How does a small protein grip a surface made mostly of loops, where greasy side chains lie among exposed backbone groups and positive charges? That is the problem posed by this site on the probable chemoreceptor glutamine deamidase CheD, approached here with a 90-residue minibinder. All structures are computer models, so every effect on binding is predicted rather than measured.

Target sequence: MMERQNIGIADMKLARGQGTLVTYALGSCIGICLWDPLLKIGALVHIMLPINMETNRTSPFKYADTGIRLTISKMEFMGAKRTRIIAKIAGGAKMFNVPANSNLGNIGQRNIESVHQVLRQEGIRLLKEDVGGSAARTLFFDVATGEGTVKIYGNVERKL

Starting binder: EKVELHLIAEFEDVDKDDIEEIMEDGVEVAKEYGAKSINILTKDGAYSKDFDEDDVKEVEPKELKAINKEVFKKLAKKHKAKEVIIVAKQ

Co-folded model of the target and the binder:
């Protein structure tokens, strides 16, 4: 019964063999699933910012670059192989602004682009994504199967 | 249910002196609203400041729109931000 772990903003959790990792309320943030299909080692990272410019690295999972790199390191410590690790991601919506006519930024898109860049730099294959748009997402990741599920409005689902 | 605030502001054309000033103003705004963090995005990446849990004040979700409007007014118009958002954590 206790197979579900929640990952909050700027956080990461690992699981091995089985379990569901879930992260809620992905607006501009990105949920990043990383998975070694042979060893069934999975991780879910909930990043909120693109590239880390701080010299003091006290919140690594807040950023795309440090969050992804540290997660891969922790998976490798458990025996995962970088060449087997695959990624699936969700989020990066353009959220409602105030004032409504504030016009040109897209923080969600910046996050999407940064995640793509970092995964490429790390040699991690991105298999599937559900990104952009204007709706908040919940991302579920099954560590045993590598399947992702994105829920919008509670009753709309898409497979990853 | 009350939420924890993370303030994020994106800028296009700012130099290092601008970032320092924006962060100083951002820290003041973040403290005013009890936010957990203030986050400044430039073309190169992100700068962030977190605040101690004792200084964090959760707010009702219905307040988020008004807070976003005031944060935009106090920070984004002065420094010409492209976008300001609030990320809310339960």
């Amino acid at each position: 019964m206790m197979e579900r772990q929640n990952i909050g903003i700027a956080d990461m959790k690992l699981a091995r063999g089985q379990g569901t990792l879930v992260t809620y309320a992905l607006g501009s943030c990105i949920g990043i699933c990383l998975w070694d299909p042979l060893l069934k080692i999975g991780a879910l990272v909930h990043i909120m910012l693109p590239i880390n410019m701080e010299t003091n690295r006290t919140s690594p999972f807040k950023y795309a670059d440090t969050g992804i790199r540290l997660t891969i390191s922790k998976m490798e410590f458990m025996g995962a192989k970088r060449t087997r690790i695959i990624a699936k991601i969700a989020g990066g919506a353009k959220m409602f602004n105030v004032p409504a006519n504030s016009n040109l930024g897209n923080i969600g898109q910046r996050n999407i682009e940064s995640v793509h860049q970092v995964l490429r730099q790390e040699g991690i294959r991105l298999l599937k994504e559900d990104v952009g748009g204007s709706a908040a997402r919940t991302l579920f990741f099954d560590v045993a199967t590598g399947e992702g599920t994105v829920k919008i409005y509670g009753n709309v689902e898409r497979k990853l | 249910e009350k939420v924890e605030l993370h303030l994020i502001a994106e800028f296009e054309d700012v130099d290092k002196d601008d970032i320092e000033e924006i962060m100083e103003d951002g820290v003041e705004v973040a403290k005013e609203y009890g936010a957990k963090s203030i986050n400044i995005l430039t073309k190169d990446g992100a700068y962030s400041k977190d605040f101690d849990e004792d200084d964090v004040k959760e707010v009702e979700p219905k307040e988020l729109k008004a807070i976003n409007k005031e944060v935009f007014k106090k920070l984004a118009k002065k420094h010409k931000a492209k976008e300001v958002i609030i990320v809310a954590k339960q």

Each step changes the parent, meaning the best design so far, and is compared with it. Residues belong to the binder unless assigned to the target.

## Step 1: S48L and K82T

Q: What do S48L on strand 3 and K82T on strand 4 do together?

A: They are predicted to be very harmful. In the parent, S48 hydrogen-bonds to target K62 and, through its backbone, to target E54, while K82 rests against target L104 and G105. The variant cannot be placed reliably, so its contacts are unknown.

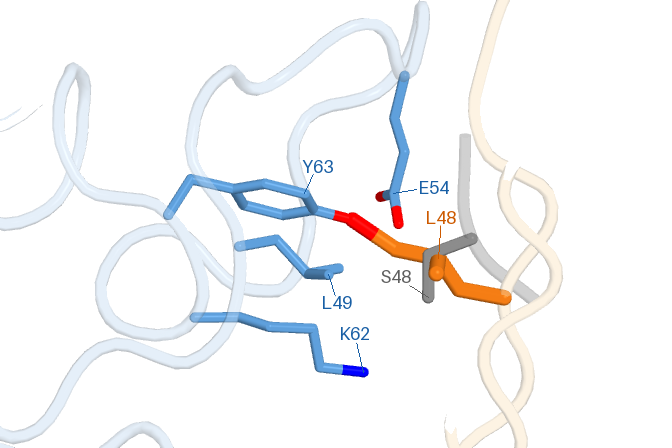
S48L beside target E54 and K62, with the old side chain gray, the new one orange and target residues blue. These views use one predicted model apiece and draw its polar contacts as dashes; some don't hold up in repeat predictions, and the text doesn't count them.

## Step 2: K82T

Q: What about K82T alone?

A: The predicted effect is negative. Threonine only grazes target S102 and L104, suggesting that lysine's longer reach toward this loop is useful in this parent.

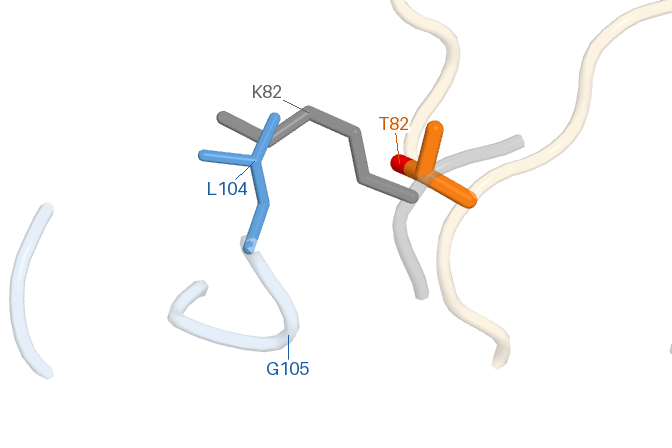
K82T beside target L104 and G105.

## Step 3: D50R and N68H

Q: How does the binder take D50R on strand 3 with N68H on helix 2?

A: The predicted effect is strongly negative, and no dependable pose emerges. D50 forms a salt bridge with target K62, whereas N68 merely brushes target V98. Arginine could turn that attraction into repulsion, though neither change is tested alone.

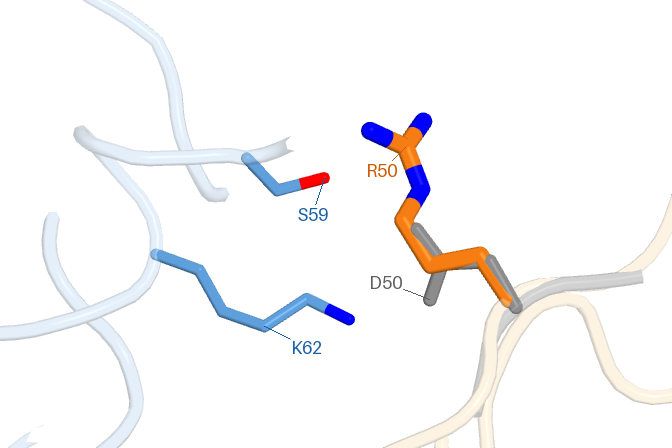
D50R, with the variant laid onto the parent's pose, near target S59 and K62.

## Step 4: E83A and I85D

Q: What follows from E83A and I85D, both on strand 4?

A: The pair is predicted to be very helpful, and both changes are kept. A83 still touches target G105 but gives up glutamate's hydrogen bonds to the backbone of target N106 and I107. Position 85 trades packing against target I107 for a hydrogen bond to target S28. Elsewhere, N68 and I86 now meet target F96, and L41 meets target R110. The acid may be better placed at 85, but the credit cannot be divided.

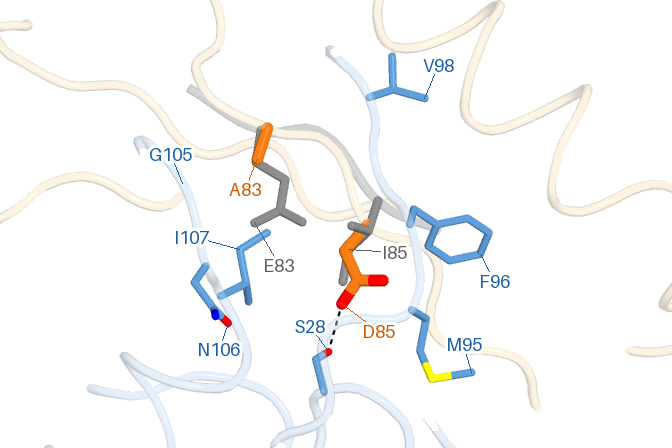
E83A and I85D among target S28, F96, G105 and I107.

## Step 5: I8M and A46K

Q: How do I8M on strand 1 and A46K on strand 3 fare?

A: They are predicted to be very harmful, leaving no trustworthy pose. I8 lies against target L49 and I107. A46 nestles against target L49 and Y63 while pairing its backbone with that of target I51 and M53. A long, charged lysine may not fit where the chains come so close, though it is not tested alone.

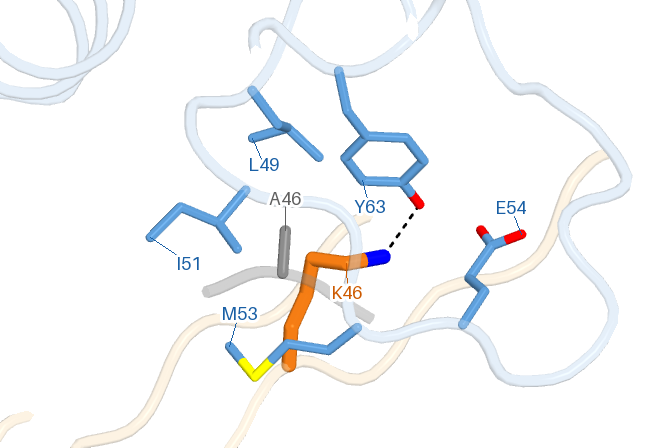
A46K among target L49, I51, M53 and Y63.

## Step 6: D85K

Q: What happens when D85K reverses a charge on strand 4?

A: The predicted effect is strongly negative. Lysine leans on target M95 in place of the hydrogen bond to target S28, and helix 2 loses contacts with target F96 and P99. A short hydrogen-bond acceptor seems to suit this spot, and neither lysine nor the original isoleucine supplies one.

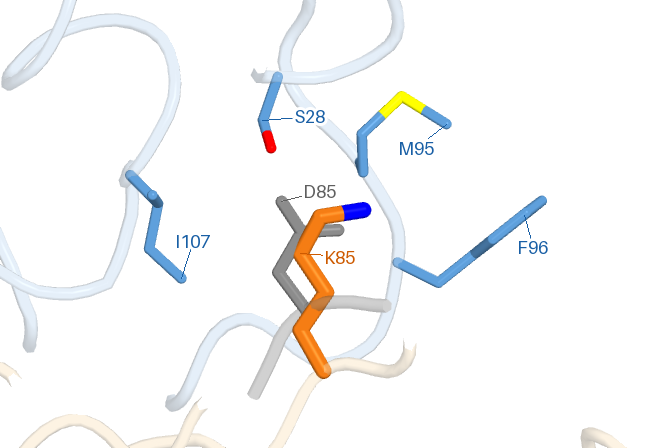
D85K near target S28, M95 and F96.

## Step 7: K82T

Q: What does K82T do now that the parent carries A83 and D85?

A: It is predicted to be harmless, but brings no gain and is not kept. Packing against target L104 and G105 fades to a light touch. The contrast with step 2 suggests that the cost of a change depends on its neighbors.

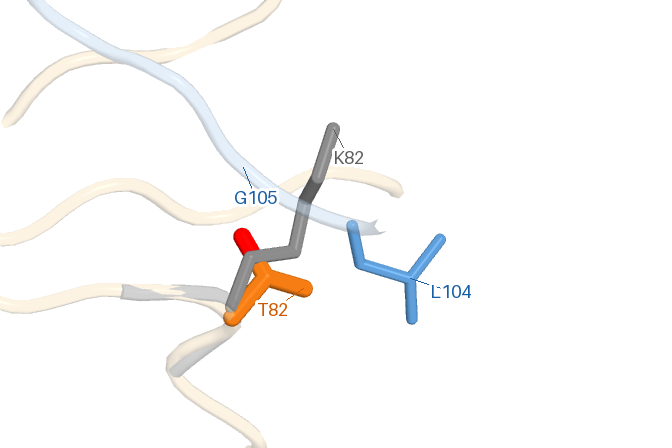
K82T next to target L104 and G105.

## Step 8: K89E

Q: What happens when K89E reverses a charge at the end of strand 4?

A: The change is predicted to be helpful and joins the parent. Both side chains rest against target I9, so the contacts do not explain the gain. Longer-range electrostatics is one possibility.

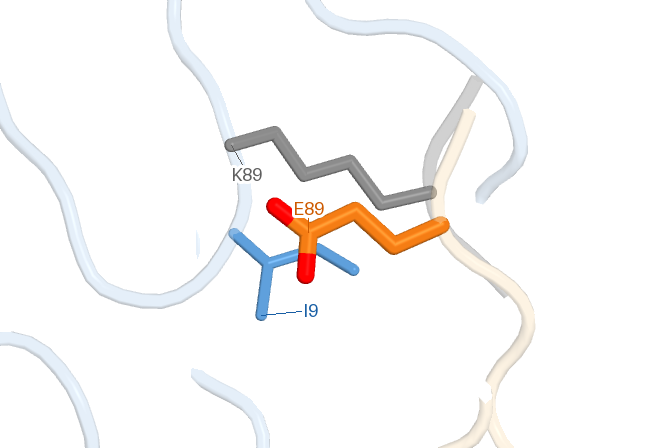
K89E beside target I9.

## Step 9: L41W

Q: How does strand 2 respond to L41W?

A: The predicted effect is negative. Leucine touches target P50 and I107; tryptophan reaches target L49, P50 and M53 and hydrogen-bonds to the backbone of target I51. However, the binder shifts, separating E10 from target I107 and breaking the T42 backbone bond to target R110. The large ring apparently makes its contacts at the expense of others.

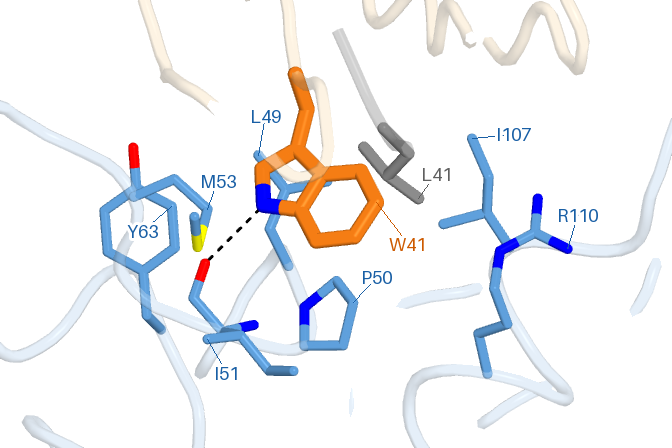
L41W among target L49, P50, I51, M53 and I107.

## Step 10: Y47F

Q: What comes of removing a hydroxyl from strand 3 with Y47F?

A: This is predicted to be harmless, and the parent stays. Either ring lies against target M53, so the hydroxyl seems to add little.

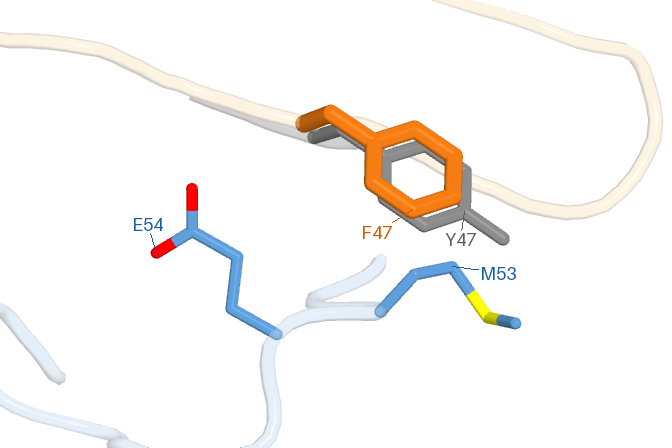
Y47F beside target M53 and E54.

## Step 11: F51L and D55E

Q: What do the loop changes F51L and D55E do?

A: Their predicted effect is neutral, and neither is adopted. These positions make no lasting contact with the target before or after.

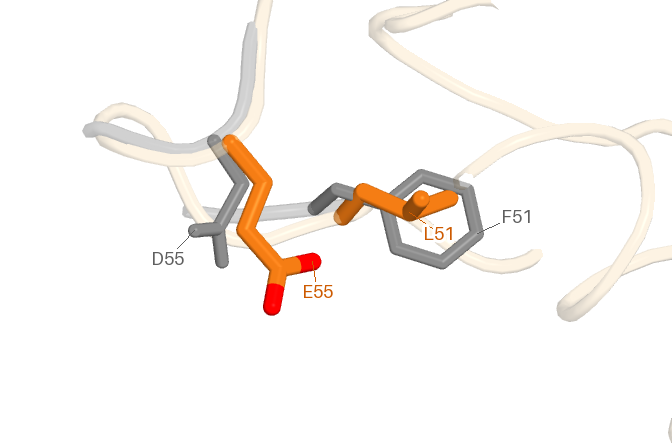
F51L and D55E, with no target residue near enough to draw.

## Step 12: N39R

Q: How does N39R on strand 2 fare?

A: It is predicted to be very harmful. N39 sits against target L49, while the variant finds no convincing pose. Arginine may be too large here, or be repelled by nearby target K62.

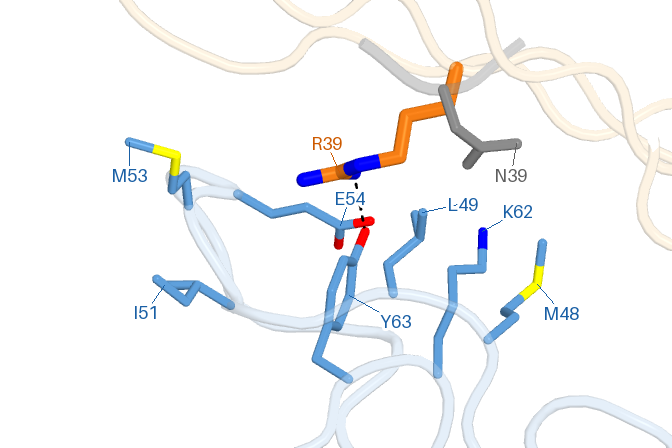
N39R near target M48, L49 and K62.

## Step 13: A83K and E89K

Q: What results from placing two lysines on strand 4, through A83K and E89K?

A: The predicted effect is strongly negative. The binder shifts, and position 83 goes from touching target G105 to sitting near the like charge of target K74. K89 hydrogen-bonds to the backbone of target I9 where E89 packs, and E10 loses its salt bridge to target R110. Since E89K undoes step 8, both changes may contribute.

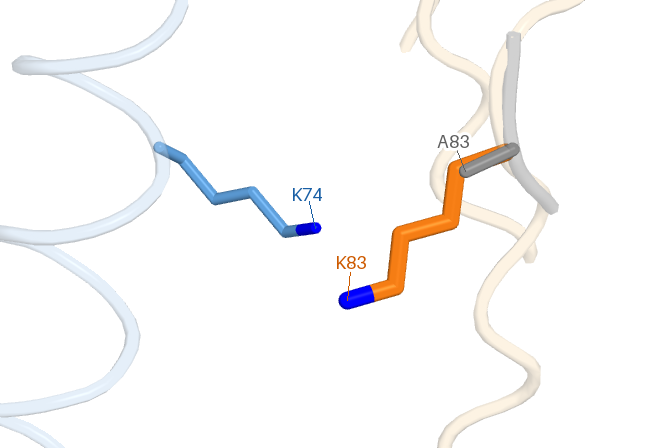
A83K near target K74, with the old binder laid onto the new pose.

## Step 14: K69S

Q: What does shortening a helix 2 side chain with K69S do?

A: It is predicted to be harmless and is not carried forward. Lysine and serine alike only skim target V98, so little seems to be at stake.

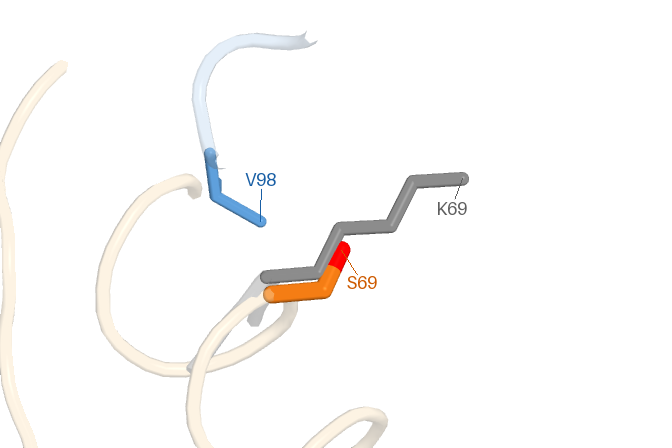
K69S near target V98.

## Step 15: L41I and K82T

Q: How does L41I on strand 2 combine with K82T on strand 4?

A: The predicted effect is positive, and both enter the parent. I41 keeps leucine's contacts with target P50 and I107 and adds target L49 and R110. T82 retains target L104 but not G105, and the K43 backbone gains a hydrogen bond to target R110. Isoleucine's branching may fit this patch better, although L41I is never tested alone.

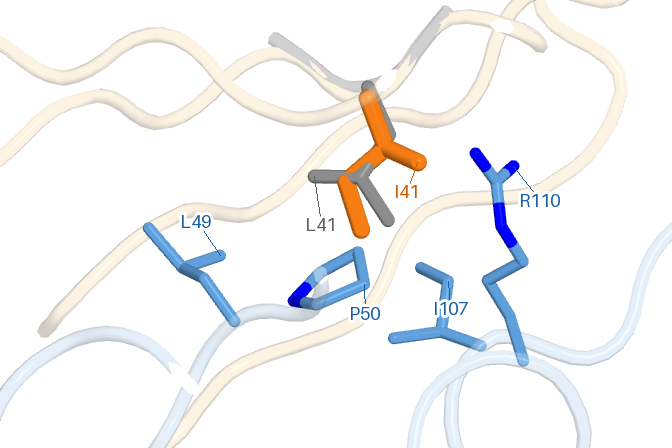
L41I among target L49, P50, I107 and R110.

## Step 16: I8M and E10Q

Q: What is the effect of I8M and E10Q on strand 1?

A: Together they are predicted to be harmless, and the parent is unchanged. Methionine, like isoleucine, touches target M48, L49 and I107. Glutamine replaces the salt bridge to target R110 with a hydrogen bond, and also bonds to target S102 and the target G105 backbone. Gains and losses appear to balance. This tolerance of M8 points toward A46K as the trouble in step 5.

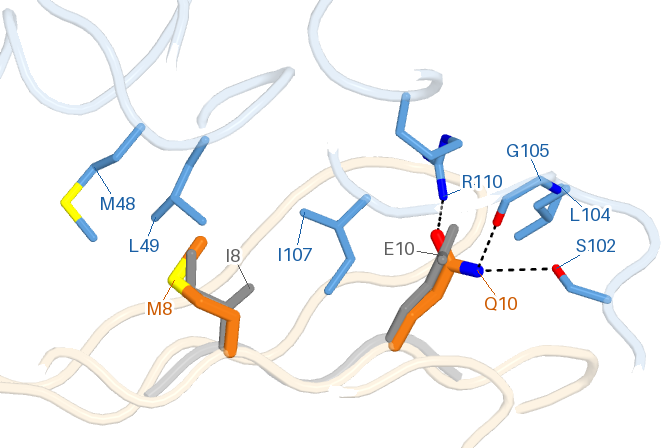
I8M and E10Q near target M48, L49, S102, I107 and R110.

## Step 17: A46Y and L64I

Q: What do A46Y on strand 3 and L64I on helix 2 bring?

A: They are predicted to be very harmful and are dropped. Y46 loses alanine's backbone hydrogen bonds and only brushes target I51, M53 and Y63. Position 64 meets target F96 either way, so tyrosine's bulk is the likelier cause.

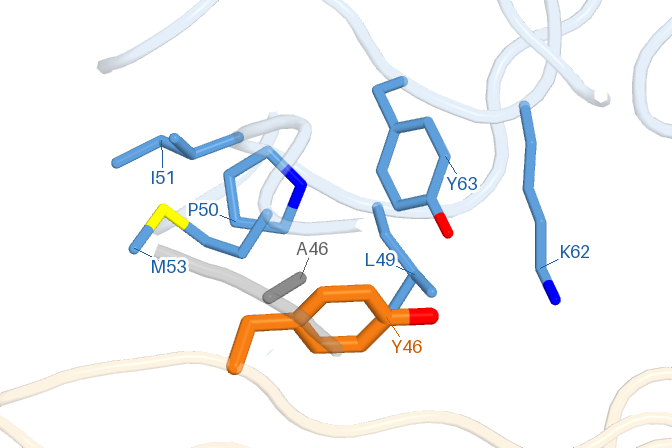
A46Y among target L49, I51, M53 and Y63.

## What this target wants

The best design carries L41I, K82T, E83A, I85D and K89E, and its predicted gain over the start is large.

Final binder: EKVELHLIAEFEDVDKDDIEEIMEDGVEVAKEYGAKSINIITKDGAYSKDFDEDDVKEVEPKELKAINKEVFKKLAKKHKATAVDIVAEQ

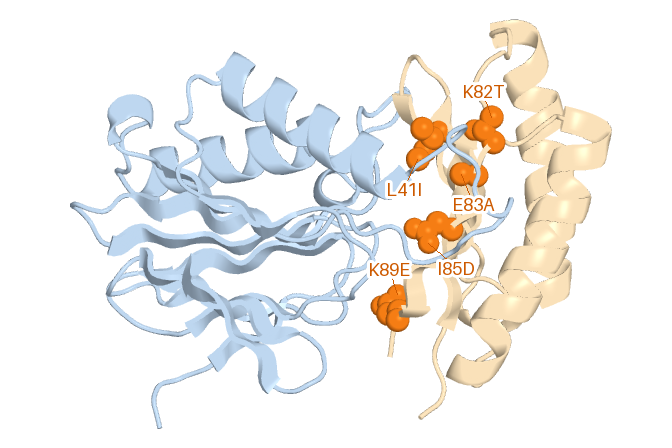
The final complex, with the target pale blue, the binder pale orange and side chains that differ from the start as orange spheres.

The predictions favor medium-sized hydrophobic side chains at 8 and 41, covering the patch formed by target M48, L49, P50 and I107. Beside them, they favor a small alanine at 46, whose backbone pairs with target I51 and M53. Either ring tried at 47 serves against target M53, while helix 2 and strand 4 cover target F96.

Around this core, the favored design places D85 by target S28, S48 and D50 by target K62, and E10 by target R110, where glutamine is tolerated alongside I8M. It keeps 83 small and 89 acidic, while the choice at 82 depends on its surroundings.

The predictions disfavor tryptophan at 41, arginine at 39 and lysine at 85. On the less direct evidence of paired changes, they also argue against bulk at 46, leucine at 48 and positive charge at 50 or 83.